The target is D-dopachrome decarboxylase from Pectinidae.

Target sequence: MPFIMCYTNLTKDKLPDEFAKWISELVSEVLTKPMEKITTTVSTDIDMMRMGSSGPTMMVQIHSIGVFDAERNPGYTEKFIKAIHEKLEVPPNRVVLQYLPVDKVMVGNVP

Starting binder sequence: PPPPANDPAFRAELRALFDRFAEADDDQDEAGQEAAAREMLVLLHDNGVEPAPRDRERFDRMAGNPGKVKAKDTDNMQVIYRLARRVLDAQ

The two are predicted to dock like this:
Amino acid sequence: MPFIMCYTNLTKDKLPDEFAKWISELVSEVLTKPMEKITTTVSTDIDMMRMGSSGPTMMVQIHSIGVFDAERNPGYTEKFIKAIHEKLEVPPNRVVLQYLPVDKVMVGNVP
Amino acid sequence: PPPPANDPAFRAELRALFDRFAEADDDQDEAGQEAAAREMLVLLHDNGVEPAPRDRERFDRMAGNPGKVKAKDTDNMQVIYRLARRVLDAQ
């Protein structure tokens, strides 16, 4: 079960409608995980700094079971940065991915 | 032949494979995930399902040699998954 946490200093009105659905669909496609198993939170209008700048920034934390390693992660990063840059016009070097491997036993949910 | 996307038997088989793929993934069963992906690829191809234009070359390459498709080749998995999702979501 992937868990997605998006943090951005963009205001809510700068995000397209249904952005949580859009990012969930993007992660579902890139990680080949069903939409039905994805939970997403999007936080806007927050104070952020990256590389000494408070310009437009997005940080995406993705918790997921069994998909993250040194071989696969660079390909994910390329796809996520490209898609997010194209969707939101956040500069590619200000989109940050954090991959957080999860042990299946650490996920509590009703199937 | 008529488009297979509306065929209940095709859709049921694709759904079963899609669920098997997800189940194997949850269990970290790489071999099972790979087998399910290969079966989805063959089923989609044999039923004439058209991938998106950006995926056509990779899909055709995989369909030409399904036994070489590996679960850890994420570009290949993404193409198979994307097409299967599109068919199943088109409901």
């Amino acid at each position: 079960m992937p868990f997605i946490m998006c943090y951005t200093n963009l205001t809510k009105d700068k995000l397209p409608d249904e952005f949580a659905k859009w990012i969930s669909e993007l992660v579902s496609e890139v990680l080949t995980k069903p939409m039905e198993k994805i939970t997403t939170t999007v936080s806007t209008d927050i104070d952020m700094m990256r590389m000494g700048s408070s310009g437009p920034t997005m940080m995406v934390q993705i918790h997921s079971i069994g998909v993250f390693d040194a071989e696969r992660n660079p390909g994910y990063t390329e796809k996520f940065i490209k898609a997010i840059h194209e969707k939101l016009e956040v500069p590619p070097n200000r989109v940050v991915l954090q991959y957080l491997p999860v042990d299946k036993v650490m996920v509590g949910n009703v199937p | 032949p008529p488009p297979p996307a509306n065929d209940p038997a095709f859709r049921a088989e694709l759904r079963a494979l899609f669920d098997r793929f997800a189940e194997a993934d949850d269990d970290q069963d790489e071999a099972g995930q790979e087998a399910a992906a290969r079966e989805m690829l063959v089923l989609l191809h044999d039923n004439g399902v058209e991938p998106a234009p950006r995926d056509r070359e990779r899909f055709d390459r995989m369909a030409g040699n399904p036994g070489k498709v590996k679960a850890k080749d994420t570009d290949n998995m993404q193409v198979i998954y994307r097409l299967a999702r599109r068919v199943l979501d088109a409901q």

All structures and outcomes described here are computational predictions, and none has been checked by experiment.

## Mutant 1

R54K + Q78Y alters binder Arg54, which forms a salt bridge with target Glu29, and Gln78, which hydrogen-bonds to the backbone of target Val30 and lies against Val30 and Lys79. The mutant is predicted to destabilize the complex severely, so the starting design remains the incumbent. No reliable binding mode emerges. Tyrosine may be too bulky for this site, but the substitutions cannot be judged separately.

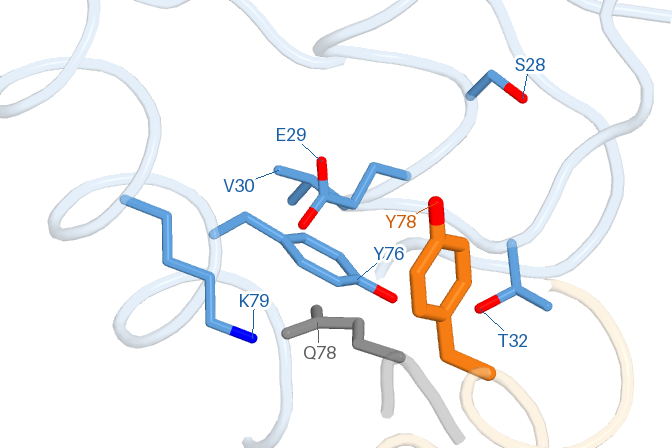
Q78Y near target Glu29, Val30 and Lys79, with the old side chain gray, the new one orange and target residues blue. Throughout, dashed lines are the polar contacts of just the one model drawn; only those that persist from model to model count as bonds in the text.

## Mutant 2

In T74D + R82K, the binder replaces Thr74, which rests on target Arg72 and Tyr76, and Arg82, which pairs with target Glu29. Predicted affinity falls steeply. The binder cannot be placed with confidence; one possible cause is the cost of desolvating a carboxylate against the tyrosine ring.

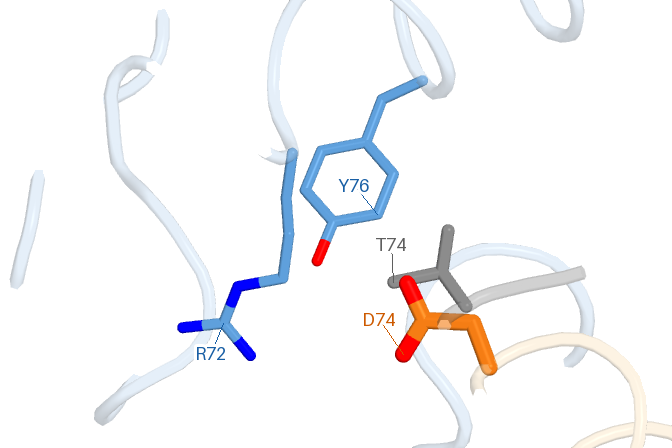
T74D beside target Arg72 and Tyr76.

## Mutant 3

K72L + Y81F changes binder Lys72, salt-bridged to target Asp69 near target Arg72, and Tyr81, which contacts target Thr32 and Lys33 and hydrogen-bonds to the Lys33 backbone. This is a far poorer predicted binder, with no dependable pose. Leucine cannot keep the ion pair and phenylalanine lacks the hydroxyl, but this mutant does not show which loss matters.

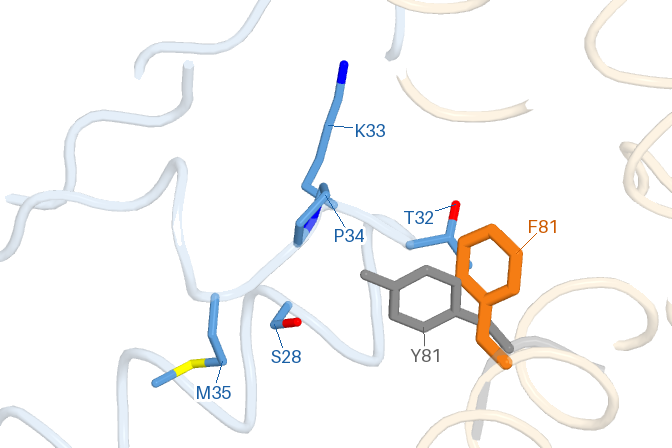
Y81F, superimposed on the earlier design's pose, with target Thr32, Lys33 and Pro34.

## Mutant 4

R54Y + M77T replaces the binder arginine paired with target Glu29 and a methionine that only grazes target Thr32. The mutant underperforms badly in silico. Its position on the target is uncertain, leaving no contacts to explain the result.

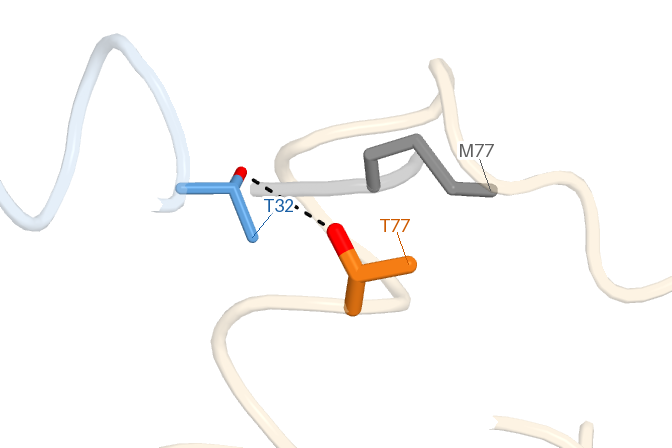
M77T next to target Thr32.

## Mutant 5

K72R alone modifies the binder loop residue that pairs with target Asp69. It is predicted to stabilize the complex and becomes the incumbent. Binder Arg72 forms salt bridges with both Asp69 and Glu71 of the target, although the like charge of target Arg72 remains close. The longer reach and broad guanidinium group probably suit this acidic loop better than the single amine of lysine.

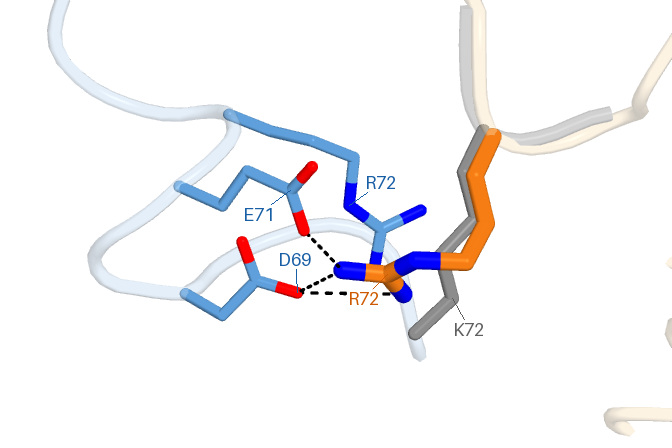
K72R with target Asp69, Glu71 and Arg72.

## Mutant 6

F18G + Y81E involves binder Phe18, which has no persistent target contact, and Tyr81, which lies on target Thr32 and Lys33 and here hydrogen-bonds to Ser28 and the Lys33 backbone. The pair is predicted to be very harmful, and the model settles on no clear arrangement. Glycine could weaken the binder's first helix, while glutamate removes an aromatic surface from the interface.

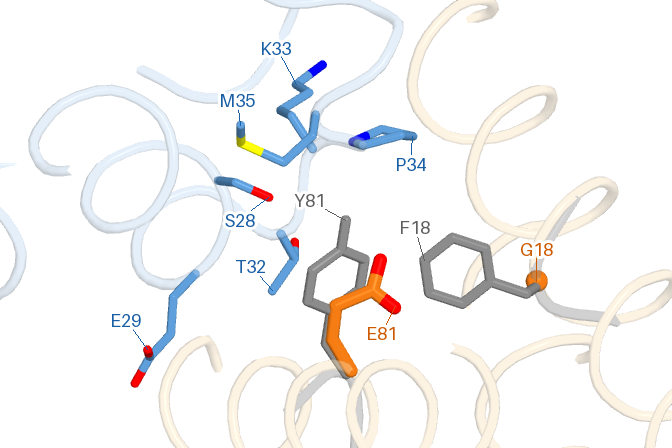
F18G + Y81E, overlaid on the earlier design's pose, near target Ser28, Thr32 and Lys33.

## Mutant 7

F18M + R82Y again varies binder Phe18, now with Arg82, which both packs against and ion-pairs with target Glu29. Predicted affinity falls. Met18 likewise makes no lasting contact, and Tyr82 touches Glu29 without complementing its charge. The missing salt bridge is a plausible cause, though an effect of Met18 within the binder is not excluded.

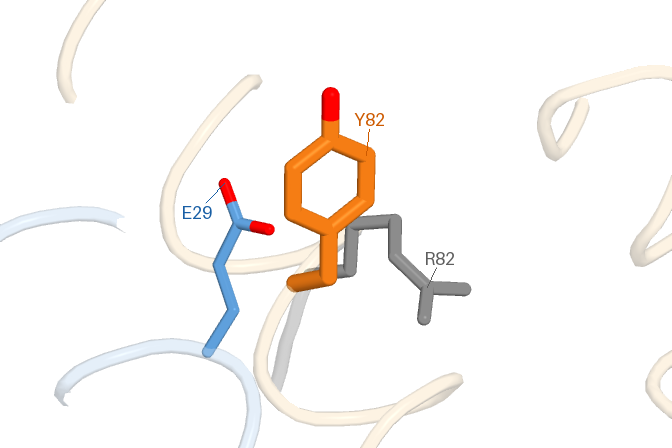
R82Y facing target Glu29.

## Mutant 8

A22E + R85Y substitutes binder Ala22, which sits against target Pro34, and Arg85, which hydrogen-bonds to target Ser28. The mutant is predicted to be strongly destabilizing and yields no trustworthy pose. A larger, charged residue may fit poorly against the proline, and losing the arginine could add to the penalty.

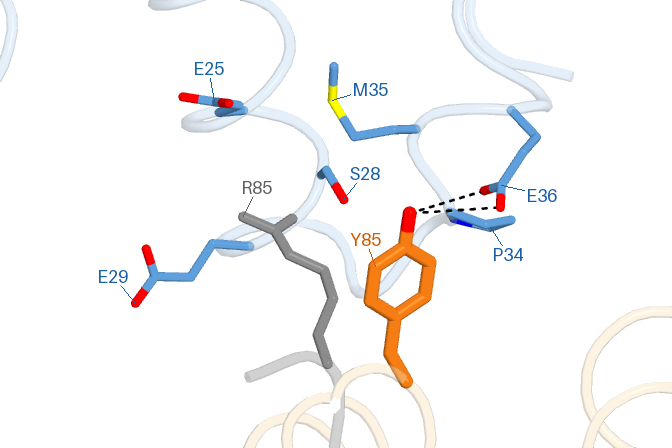
R85Y near target Ser28, Glu29 and Met35.

## Mutant 9

D26E + T74I changes binder Asp26, which lies against target Lys37 in a salt bridge, and Thr74, on target Arg72 and Tyr76. The mutant outperforms the incumbent in silico, and both substitutions are carried forward. Glu26 keeps the salt bridge, while Ile74 extends its packing to target Gly75. A larger nonpolar side chain may better fill the space over this glycine, although its contribution is not isolated.

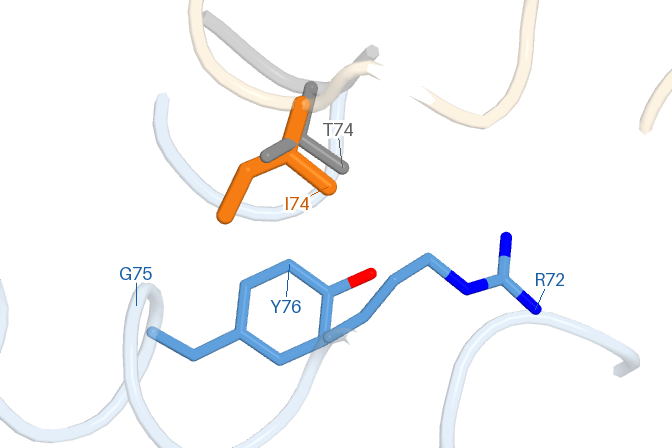
T74I against target Arg72, Gly75 and Tyr76.

## Mutant 10

F21S + Y81T replaces two binder aromatics: Phe21, on target Thr32, and Tyr81, on Thr32 and Lys33. Predicted affinity drops sharply. Ser21 has no stable contact, and Thr81 reaches only Thr32, losing both packing and hydrogen bonding with Lys33. Binder Gln78 now touches Thr32 as well, but small polar residues apparently cannot cover this target loop as the rings do.

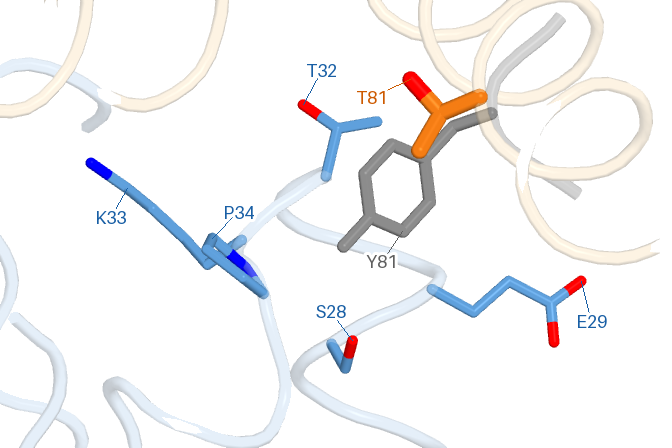
F21S + Y81T seen at the Y81T site, with target Thr32, Lys33 and Pro34.

## Mutant 11

I74V + R85Y alters binder Ile74, on target Arg72, Gly75 and Tyr76, and Arg85, which in the incumbent hydrogen-bonds to target Ser28 and pairs with Glu29. The result is a poorer predicted binder. Val74 no longer reaches Gly75, and Tyr85 exchanges its polar interactions for a glancing contact with target Met35. Either loss could account for the decline.

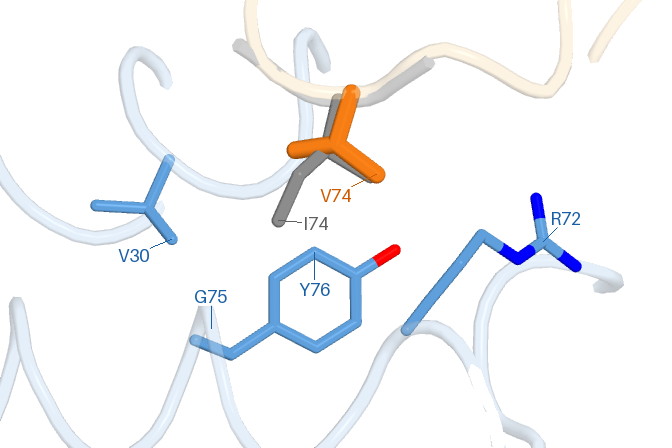
I74V with target Arg72, Gly75 and Tyr76.

## Mutant 12

R72I + D75Y substitutes binder Arg72, paired with target Asp69 and Glu71, and binder Asp75, paired with target Lys79. The mutant underperforms by a wide margin in silico. Ile72 lies against target Glu71 and Arg72, while Tyr75 hydrogen-bonds to target Glu78 and leans on Lys79. Binder Arg82 also sits near the like charge of Lys79. The new contacts seem a poor exchange for the salt bridges on this charged surface.

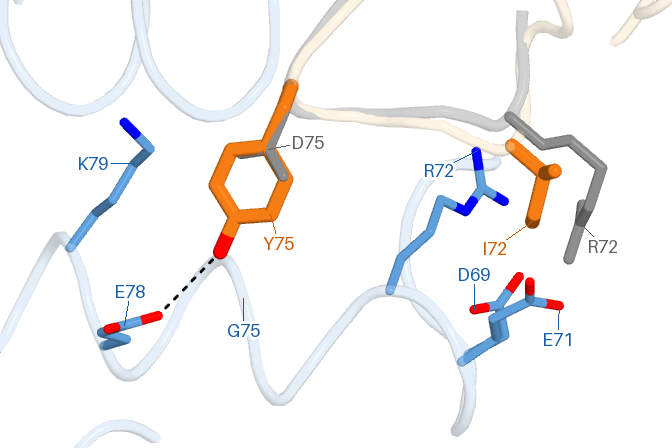
R72I + D75Y among target Asp69, Glu71, Arg72, Glu78 and Lys79.

## Mutant 13

R72L + Y81F changes the binder arginine that bridges target Asp69 and Glu71, and the tyrosine that contacts Thr32 and Lys33. Predicted affinity falls substantially. Leu72 makes no consistent target contact. Phe81 loses the backbone hydrogen bond but packs against target Glu29, Thr32 and Lys33, and binder Phe18 meets target Pro34. Since the ring stays engaged, the lost salt bridges are the likelier cause.

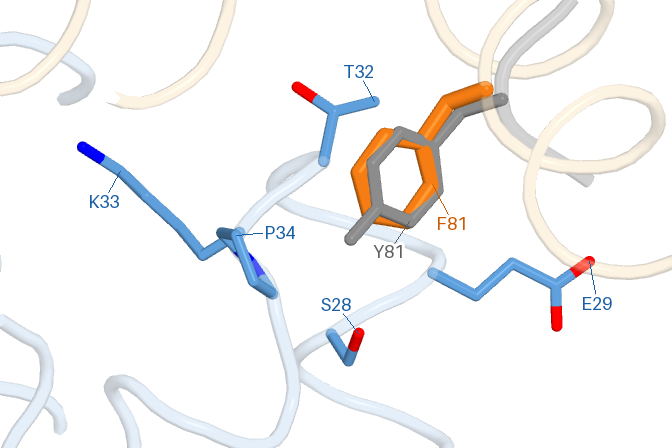
Y81F with target Glu29, Thr32 and Lys33.

## Mutant 14

F21L is a single substitution of the binder phenylalanine resting on target Thr32. It is predicted to be harmful. Leu21 fails to maintain the contact, suggesting that hydrophobicity is insufficient here without the reach of an aromatic ring.

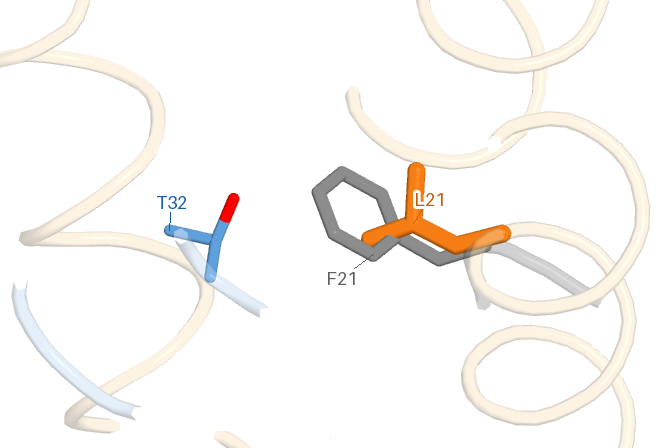
F21L opposite target Thr32.

## Mutant 15

E26Q + I74S replaces binder Glu26, salt-bridged to target Lys37, and Ile74, on target Arg72, Gly75 and Tyr76. The mutant is predicted to destabilize the complex. Gln26 only brushes target Lys37, Ile65 and Lys104, and Ser74 makes marginal contact with Arg72 and Tyr76. Lost charge and reduced packing may both contribute, the latter consistent with the valine mutant.

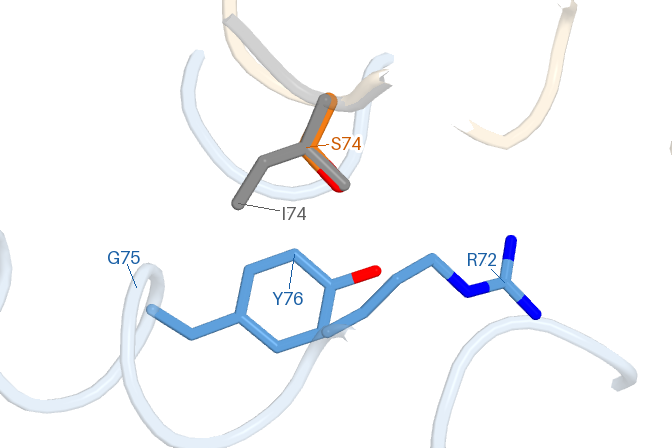
I74S near target Arg72, Gly75 and Tyr76.

## Mutant 16

Q78I + Y81F alters binder Gln78, which packs against target Val30 and Lys79 and hydrogen-bonds to Lys79 and the Val30 backbone, and Tyr81, which covers Thr32 and Lys33 and hydrogen-bonds to the Lys33 backbone. This is a better predicted binder and the new incumbent. The hydrogen bonds disappear, but Ile78 and Phe81 keep the existing packing and each extend it to target Glu29.

Nonpolar contact may outweigh hydrogen bonds that carry a desolvation cost, though neither substitution can be credited alone. The tolerance of Phe81 here also points to leucine at binder position 72 as the main liability in mutants 3 and 13.

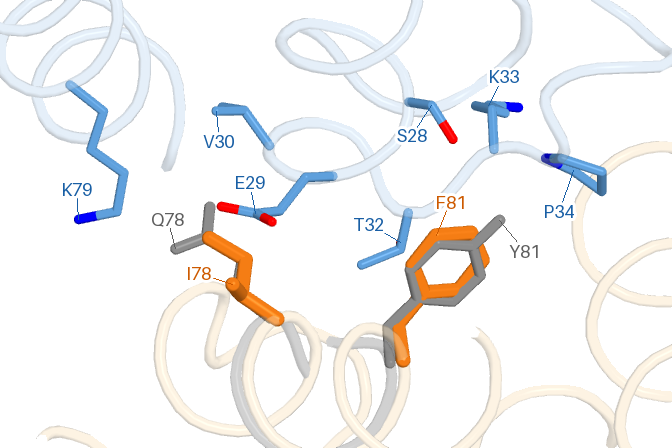
Q78I + Y81F against target Glu29, Val30, Thr32, Lys33 and Lys79.

## Mutant 17

F21Y + D25S changes binder Phe21, on target Thr32, and Asp25, which lies against target Lys33 in a salt bridge. Predicted affinity rises, and both substitutions are retained. Tyr21 keeps the ring contact and adds a hydrogen bond to Thr32, while Ser25 hydrogen-bonds to Lys33. Binder Glu26 leaves target Lys37 to pair with Lys33 and contact Met1. The gain may come from the added hydroxyl, from this rearrangement, or from both.

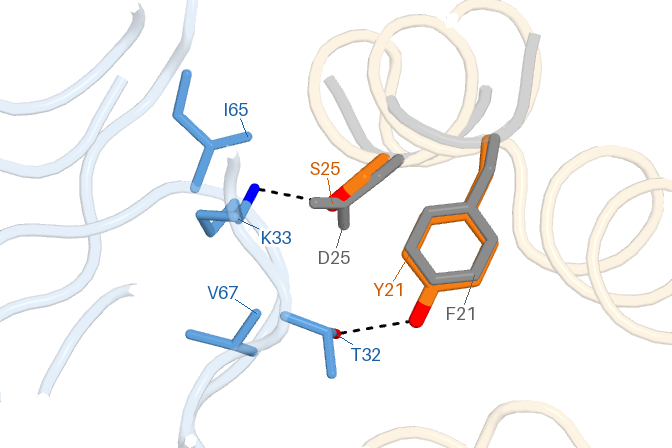
F21Y + D25S with target Thr32 and Lys33.

## Final design and target preferences

The best design is mutant 17, carrying F21Y + D25S + D26E + K72R + T74I + Q78I + Y81F. It far outperforms the starting design in silico, and its interface is modelled with confidence.

Final binder sequence: PPPPANDPAFRAELRALFDRYAEASEDQDEAGQEAAAREMLVLLHDNGVEPAPRDRERFDRMAGNPGKVKARDIDNMIVIFRLARRVLDAQ

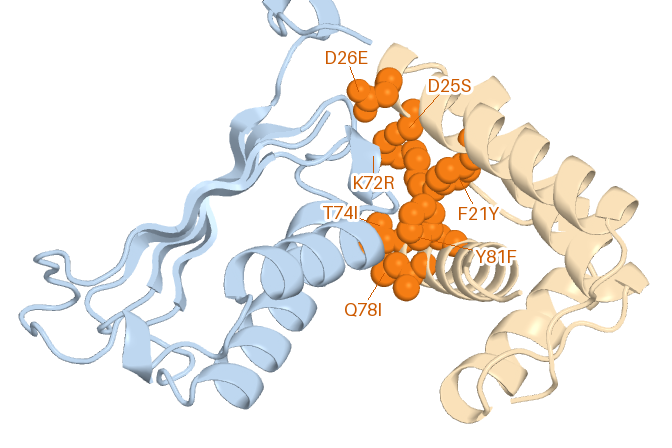
The final complex, with the target pale blue, the binder pale orange and side chains that differ from the start as orange spheres.

The predictions favor a packed center surrounded by complementary charges. Target Thr32 and Lys33 are best covered by aromatic rings, with tyrosine at binder position 21 and phenylalanine at 81. Isoleucine is favored at binder position 78, over target Glu29, Val30 and Lys79, and at 74, over target Arg72, Gly75 and Tyr76. Binder Phe18 and Ala22 rest on target Pro34.

Around this center, the models favor arginine at binder position 72 for target Asp69 and Glu71, and at 82 and 85 for target Glu29. Binder Asp75 meets target Lys79, Glu26 and Ser25 engage target Lys33, and Glu23 and Asp27 pair with target Lys104. Only K72R and F21L are assessed alone, so the other preferences rest on paired substitutions or modelled contacts.

The predictions argue against aliphatic residues at binder position 72, small or acidic residues at 74, nonaromatic residues at 21 and 81, and tyrosine in place of the charged residues at 75, 82 and 85.